# Side-chain replacements in a minibinder against a CBS domain protein

The binder covers a mostly helical surface of a CBS domain-containing protein from Sulfolobaceae. Phenylalanine, methionine, leucine and isoleucine side chains form a hydrophobic patch there, bordered by polar and charged groups.

Target sequence: MKLKDVFNNTRPIRIARHTSLSEALERMDKQGVKFALIVDDSKGEEIIGIVTRSIILSSLGKGISQNEPVSKVMIKNVITINGEEDLIDTFMFMMKNNITHLLAINENGKIIGVVTLRDVLSAINKECERDID

Starting binder, 93 residues: RRRRFRITIRRFRDENGDPIIIVIIENEETGDPLTLIFRFSDNDDDDPYIYVYARSSKNGDEFVFVIRLEEDDDAEELIRLMLRAFILLFERQ

This is the structural model for those sequences.
């Protein structure tokens, strides 16, 4: 069972690194997405981080100003993984490296989406349910 | 495919009232245990989290990591999913 088999091709939105927390949250809510890829504005489209709705809300709750840039609170260590990876191997990799979010890519380097530890765990559980039959 | 595991689950609360769940998974052929400890914390202004400790007595591997609970997460469901994944990982070794 492979990582690519377990999520839709719905892409996260892209948000410039200097976008405020309040604007980022608003755009994510309007688009109905849980994740945003934080990019450098220099047209390079380089992904420098990931934010979630929960990261933004937690930051605001801790007193970080809604006017601060998303780059202040983003997950900075963006780790990519090939969509062909085995799910159990992916779980072990995430556990050993204390990683909860991965950027999944296909063999052409195209972004498939963001994979969370929860996504991996849920997919493993669904595979076991099929085997029960 | 014919592997048998004994699973023992103990539930406690620490001195602050936070839940602790200890799961011991033993391969009945070898007796080698995998010990999992889950501690849920939701008693301050910080985000709720699950502290996870895992130890394999077979090779002494230890894993410690912390999972921040997202807005819609159900901690017990997440723990159940992790338990299943650790069992499968343990089976592969």
């Amino acid at each position: 069972m492979k990582l690519k088999d377990v999520f839709n091709n719905t892409r996260p939105i892209r948000i410039a690194r200097h976008t405020s927390l309040s604007e980022a949250l608003e755009r994510m809510d309007k688009q109905g997405v849980k994740f945003a890829l934080i990019v450098d504005d220099s047209k390079g489209e380089e992904i420098i981080g990931i934010v979630t709705r929960s990261i933004i809300l937690s930051s605001l709750g801790k007193g970080i100003s809604q006017n601060e840039p998303v780059s202040k609170v983003m997950i900075k260590n963006v780790i990519t993984i090939n969509g062909e990876e085995d799910l159990i191997d992916t779980f072990m990799f995430m556990m050993k490296n204390n990683i909860t979010h991965l950027l999944a890519i296909n063999e052409n380097g195209k972004i498939i989406g963001v994979v969370t530890l929860r996504d991996v765990l849920s997919a493993i559980n669904k595979e076991c349910e099929r085997d029960i039959d | 495919r014919r592997r048998r595991f004994r699973i023992t689950i103990r539930r406690f609360r620490d001195e602050n009232g936070d839940p602790i769940i200890i799961v011991i998974i033993e391969n009945e052929e070898t007796g080698d245990p995998l010990t999992l400890i889950f501690r849920f914390s939701d008693n301050d202004d910080d985000d709720p989290y699950i502290y996870v400790y895992a130890r394999s007595s077979k090779n002494g591997d230890e894993f410690v990591f912390v999972i921040r609970l997202e807005e819609d997460d159900d901690a017990e469901e997440l723990i159940r999913l992790m338990l299943r994944a650790f069992i499968l990982l343990f089976e592969r070794q």

The binder's helix lays Leu81, Met82, Ala85, Phe86, Leu88 and Leu89 across a patch that includes target Ile88, Phe91, Met95 and Leu121. Its fifth strand adds Phe63, Phe65 and Ile67.

All structures and outcomes here are computed rather than measured, with each effect taken from a prediction model's scoring of the interface. Each mutant is built from, and compared with, the incumbent, the best design so far.

## Phe63Met, Leu81Phe, Ala85Leu and Phe86Tyr

Predicted affinity falls sharply with these four replacements. In the incumbent, binder Phe63 rests on target Met95 and Lys96, while the three helix residues cover a patch including target Phe91 and Leu121. Enlarging all three may crowd the interface, but the mutant cannot be placed reliably enough to tell.

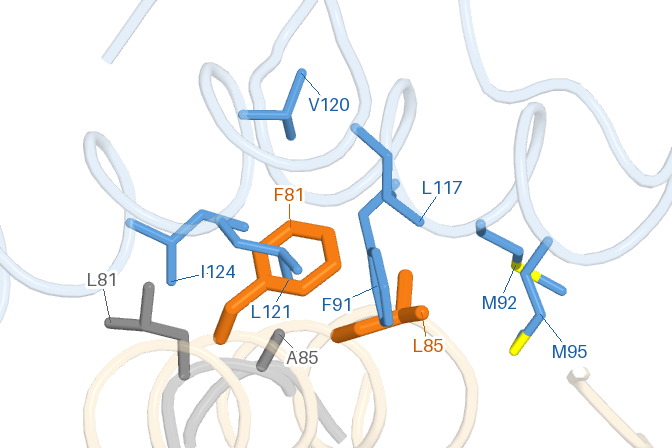
Leu81Phe and Ala85Leu overlaid on the incumbent's pose, with old side chains gray, new ones orange, and target residues, including Phe91, Leu121 and Ile124, blue. Each close-up shows one of several predicted models, with close polar atoms joined by dashes; a bond that most other predictions lack is treated as absent in the text.

## Asp46Trp, Arg84Gln, Phe86Val and Arg92Asn

This mutant is inferior by the score. In a binder loop, Trp46 reaches target Gly61 and Lys62, and on the helix Gln84 meets target Asn125. However, Val86 gives up target Phe91 and Met95, and Asn92 loses the salt bridges to target Asp86 and Asp89. These losses probably outweigh the peripheral gains.

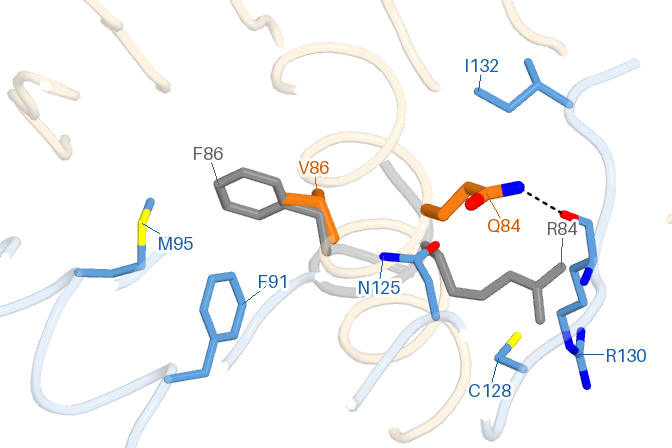
Arg84Gln and Phe86Val with target Phe91, Met95, Asn125 and Cys128.

## Glu71Tyr

Glu71Tyr leaves predicted affinity about where it was. Either side chain at this loop position only grazes target Ser54, so there seems little to gain or lose. The starting design remains the incumbent.

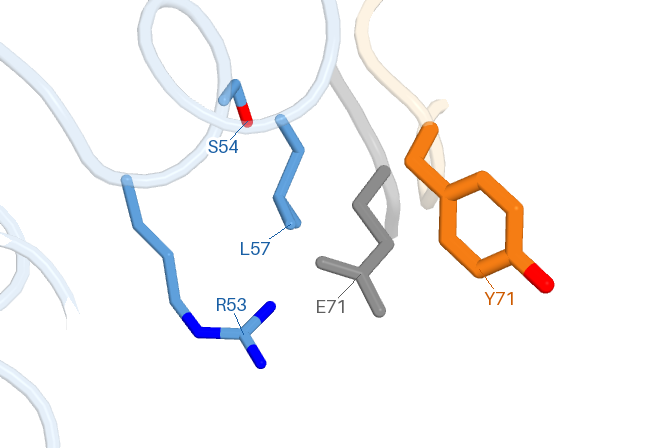
Glu71Tyr beside target Arg53, Ser54 and Leu57.

## Phe65Tyr, Met82Leu, Ala85Leu and Phe86Tyr

The modelled interaction gets much weaker, and no dependable pose emerges. Binder Phe65 and Phe86 both lie against target Met95 in the incumbent, with Met82 on target Leu121 and Ala85 on target Phe91 and Ile124. Burying new hydroxyl groups could be costly, as could extra bulk at position 85.

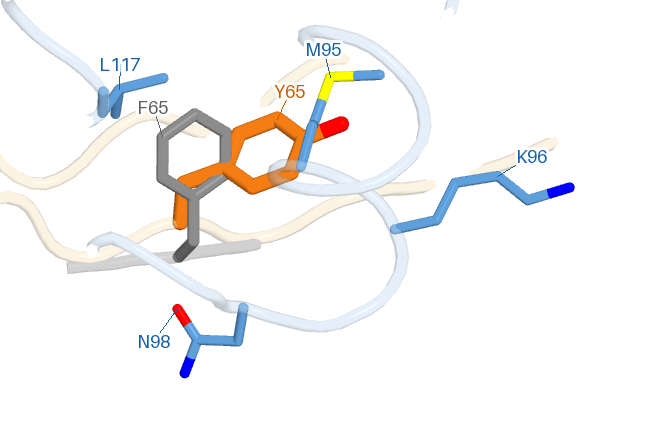
Phe65Tyr overlaid on the incumbent's pose, with target Met95, Lys96, Asn98 and Leu117.

## Leu78Ala

Leu78Ala alone makes the design far less likely to bind, by the model. This helix leucine only brushes target Arg118 and Leu121, so its contacts do not explain why the mutant has no reliable pose. It may instead brace the binder's own fold.

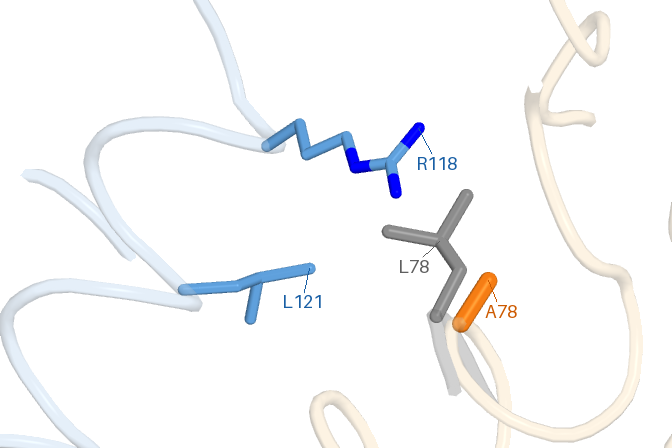
Leu78Ala near target Arg118 and Leu121.

## Arg2Met, Leu36Ile, Met82Leu and Leu89Asn

Predicted affinity rises, and all four replacements pass into a new incumbent. Binder positions 2 and 36 make no lasting target contact before or after. On the helix, Leu82 keeps methionine's contact with target Leu121 and adds target Phe91 and Met95. Asn89 stays against target Ile88 and Met92 but leaves Phe91.

Elsewhere, binder Val52 now meets target Met95, binder Phe65 reaches target Met94, and binder Asp61 forms a salt bridge with target Lys96. The binder may be settling more closely onto the patch, although no single replacement can take the credit.

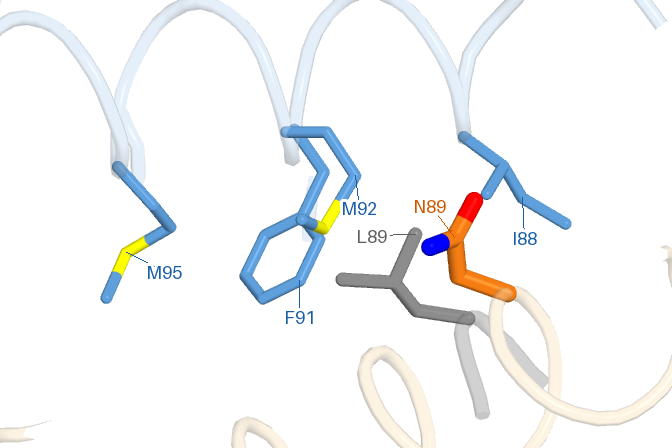
Leu89Asn with target Ile88, Phe91, Met92 and Met95.

## Ile24Thr

By the score, Ile24Thr is about level with the incumbent, and it is not kept. Neither side chain on the binder's second strand makes steady contact with the target, which fits the lack of effect.

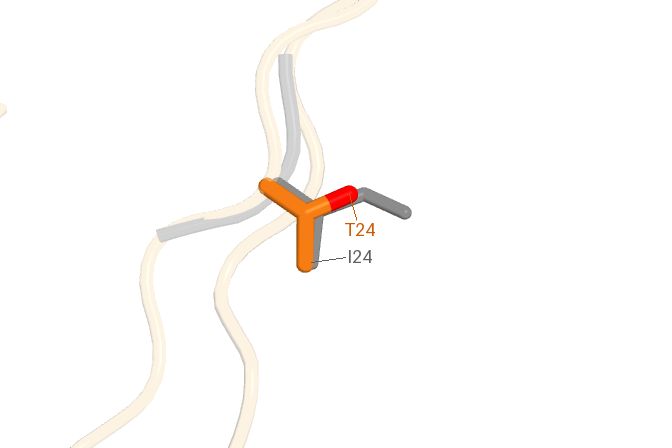
Ile24Thr, with no target residue near enough to draw.

## Asp47Tyr, Val52Phe, Leu88Gln and Arg92Tyr

This combination is far inferior by the score. It removes the charges that pair binder Asp47 with target Lys62 and binder Arg92 with target Asp86 and Asp89. It also enlarges Val52 beside target Met95 and puts a polar group where binder Leu88 covers target Ile88 and Cys128. Without a trustworthy pose, any of these could be responsible.

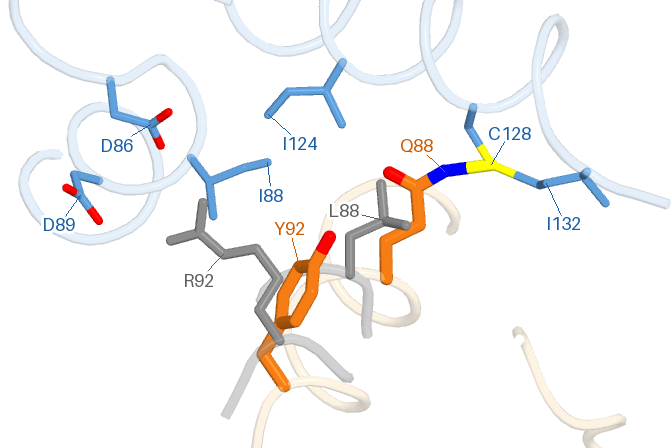
Leu88Gln and Arg92Tyr with target Asp86, Ile88, Asp89 and Cys128.

## Val64Met, Arg68Phe, Leu82Glu and Phe86Val

Predicted affinity drops steeply, and the binder's placement becomes uncertain. On the incumbent's fifth strand, Val64 skims target Met95 and Asn98, and Arg68 makes a backbone hydrogen bond to target Arg118. The helix changes look more damaging: Glu82 brings a charge toward target Phe91, Met95 and Leu121, while Val86 offers less surface to the same patch.

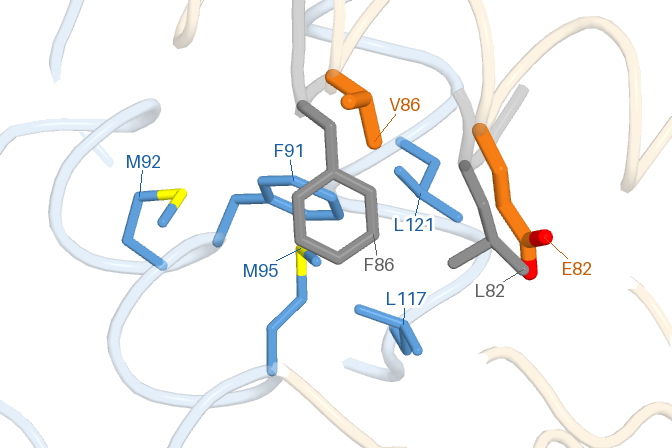
Leu82Glu and Phe86Val with target Phe91, Met95 and Leu121.

## Val64Trp, Val66Ala, Ala85Val and Phe86Ile

By the model, this mutant is much less likely to bind. Strand positions 64 and 66 remain in marginal contact with target Asn98. Val85 adds target Leu121 and Ile124 to alanine's contact with Phe91, but Ile86 only skims target Met95, where phenylalanine covered Phe91, Met92 and Met95. The contacts gained earlier by binder Val52, Asp61 and Phe65 also disappear.

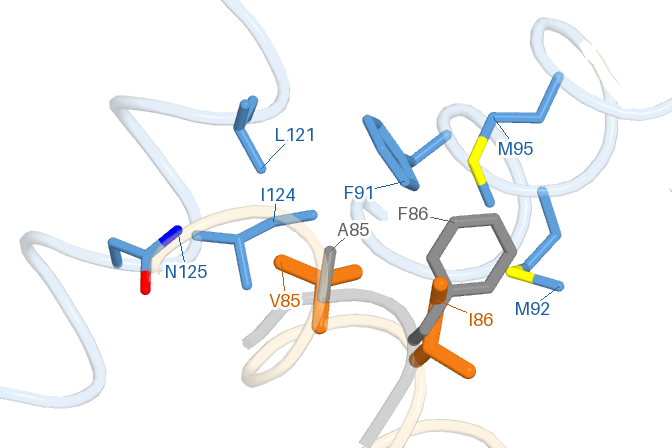
Ala85Val and Phe86Ile with target Phe91, Met95, Leu121 and Ile124.

## Phe86Ile

On its own, Phe86Ile greatly weakens the modelled interaction. Isoleucine holds target Phe91 but loses Met92 and Met95, and binder Asp61 loses its salt bridge to target Lys96. Hydrophobicity is apparently not enough here: the position seems to need the reach and breadth of the phenyl ring. This replacement could account for much of the preceding result.

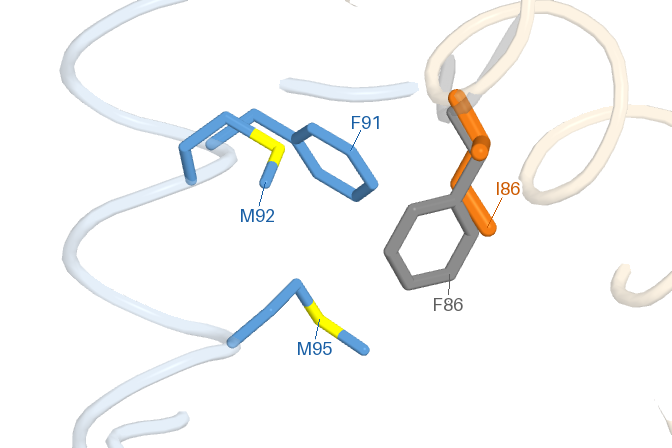
Phe86Ile with target Phe91, Met92 and Met95.

## Leu82Ile

Predicted affinity is essentially unchanged by Leu82Ile. The isomer retains target Phe91 and Leu121 while losing Met95, suggesting that this last contact is dispensable at this position. The incumbent keeps leucine.

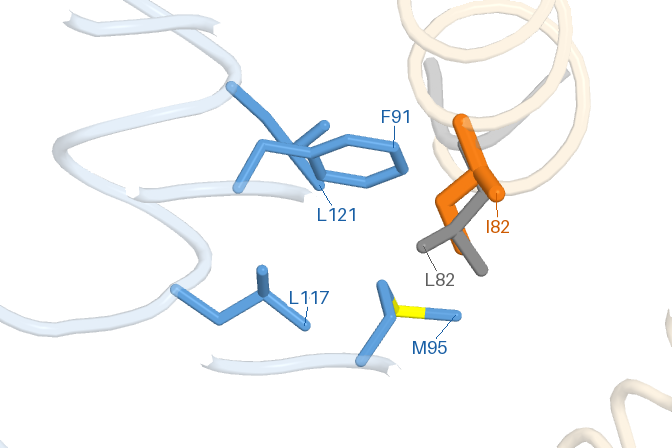
Leu82Ile with target Phe91, Met95, Leu117 and Leu121.

## Asn89Phe

Asn89Phe is far inferior by the score. The ring touches target Ile88 and Met92, just as asparagine does, but binder Phe63 and Leu82 both lose target Met95. A bulky group here may shift the binder and disturb the packing elsewhere.

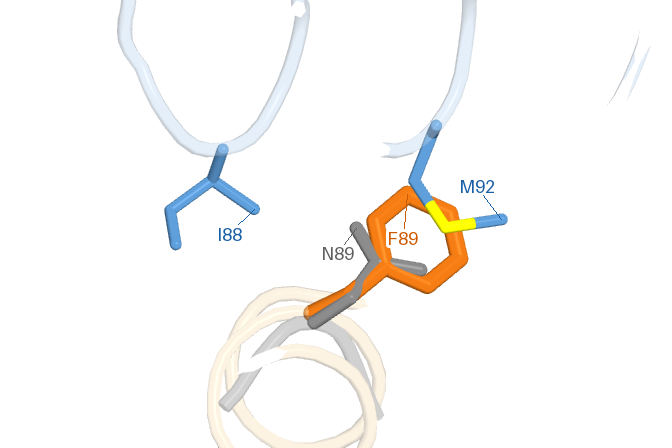
Asn89Phe beside target Ile88 and Met92.

## Asp61Ile, Arg68His, Leu69Asn and Ala85Val

A large fall in predicted affinity follows these replacements. Binder positions 61, 68 and 69 all disengage, removing the salt bridge to target Lys96 and both a backbone hydrogen bond and a glancing contact with target Arg118. Binder Phe65 also leaves target Thr100. Val85 again adds target Leu121 and Ile124, which may reflect crowding more than a better fit.

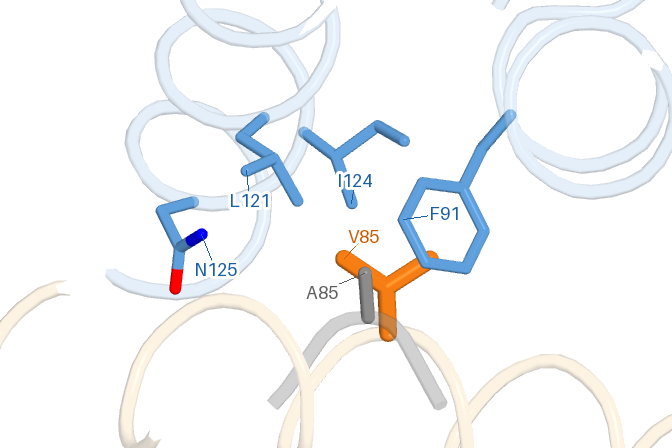
Ala85Val with target Phe91, Leu121, Ile124 and Asn125.

## Leu78Ile

The Leu78Ile mutant is about as likely to bind as the incumbent, by the model, and is not adopted. Isoleucine brushes target Arg118 and drops the faint contact with target Leu121. Since alanine is so costly here, hydrophobic bulk seems to matter more than exact shape.

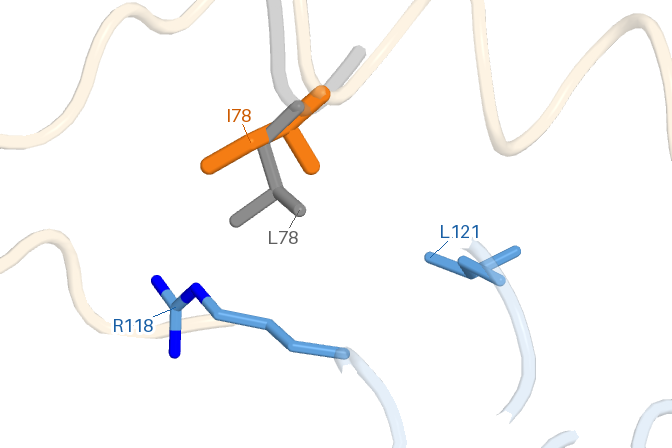
Leu78Ile near target Arg118 and Leu121.

## Phe63Val, Phe65Leu, Phe86Tyr and Arg92Leu

The modelled interaction becomes far weaker, with no reliable pose. All three binder phenylalanines around target Met95 change at once, and Leu92 cannot form arginine's salt bridges to target Asp86 and Asp89. Their individual effects cannot be separated in this mutant.

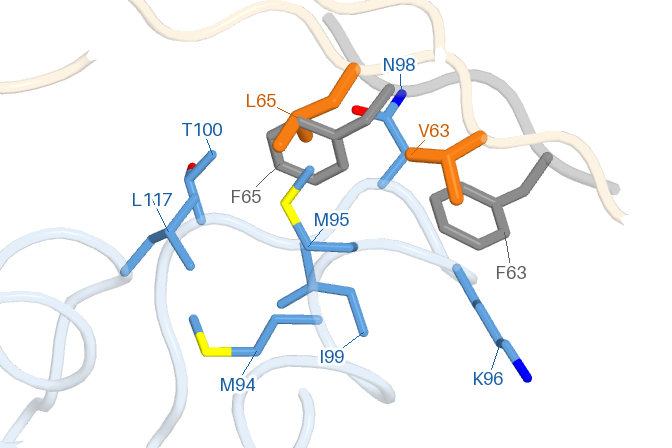
Phe65Leu and Phe63Val with target Met95, Lys96, Asn98 and Leu117.

## Phe65Leu

Phe65Leu alone raises predicted affinity, and the mutant becomes the incumbent. On the fifth strand, leucine keeps target Met95, Asn98 and Ile99 but gives up Met94, Thr100 and Leu117. Binder Asp73 gains packing against target Arg118, while binder Asp61 loses its salt bridge, Phe63 leaves target Met92 and Leu82 leaves target Met95.

These contacts do not readily explain the gain, though the smaller side chain may fit with less strain. The same replacement appears in the preceding mutant, showing how a poor combination can conceal a useful change.

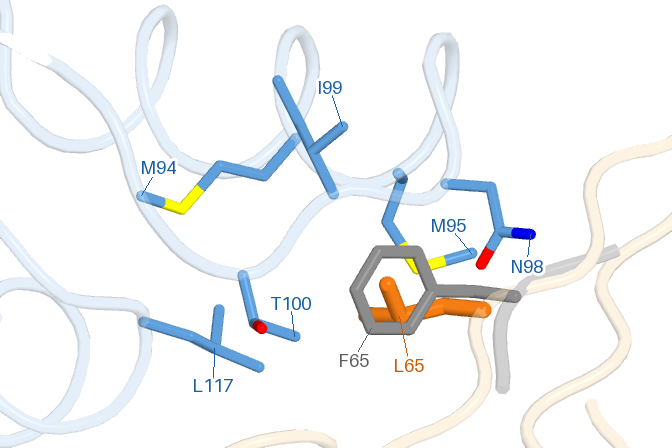
Phe65Leu with target Met94, Met95, Asn98, Ile99, Thr100 and Leu117.

## Arg84Lys

Arg84Lys makes no appreciable difference to the score, so arginine stays. Lysine preserves the hydrogen bond from the binder's helix to target Asn125, and the lost contact with target Cys128 appears to matter little.

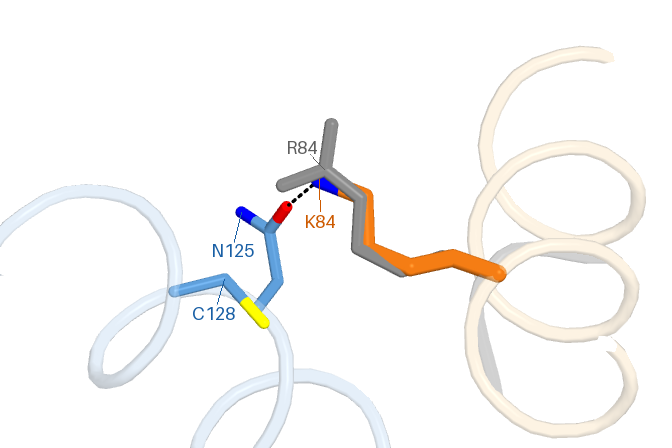
Arg84Lys beside target Asn125 and Cys128.

## The design with Arg2Met, Leu36Ile, Phe65Leu, Met82Leu and Leu89Asn

The best design overall carries these five replacements, and its predicted affinity is far above that of the starting binder. Its interface is modelled with confidence.

Final sequence: RMRRFRITIRRFRDENGDPIIIVIIENEETGDPLTIIFRFSDNDDDDPYIYVYARSSKNGDEFVLVIRLEEDDDAEELIRLLLRAFILNFERQ

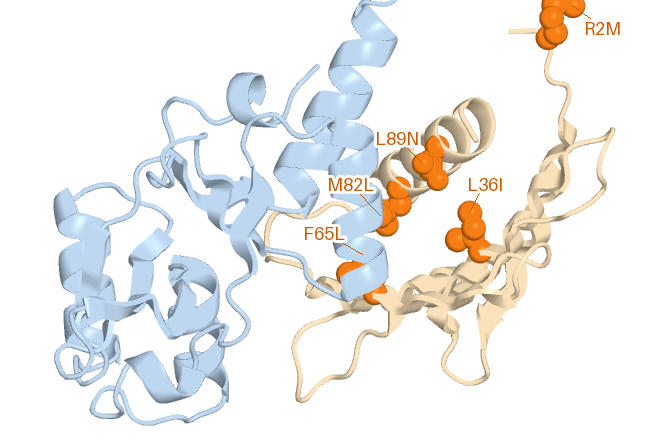
The final complex, with the target pale blue, the binder pale orange, and side chains that differ from the start as orange spheres.

## What this target wants from a binder

The predictions favor well-fitted hydrophobic cover over target Phe91, Met95 and Leu121. On the binder, that means phenylalanine at 86, leucine or isoleucine at 82, and leucine in preference to phenylalanine at 65, with Phe63 and Leu81 alongside. Position 78 needs the bulk of leucine or isoleucine despite its scant target contact.

Around this patch, the favored design pairs charges: binder Arg92 with target Asp86 and Asp89, binder Asp46 and Asp47 with target Lys62, and binder Asp73 with target Arg118. Either arginine or lysine at binder position 84 supplies a hydrogen bond to target Asn125.

The clearest things to avoid in the binder are alanine at 78, isoleucine at 86 and phenylalanine at 89, where the best design has a compact asparagine. The predictions also lean against enlarging Ala85, putting a charge at 82, placing tyrosine or valine at 86, and removing Arg92, although that evidence comes only from combined replacements.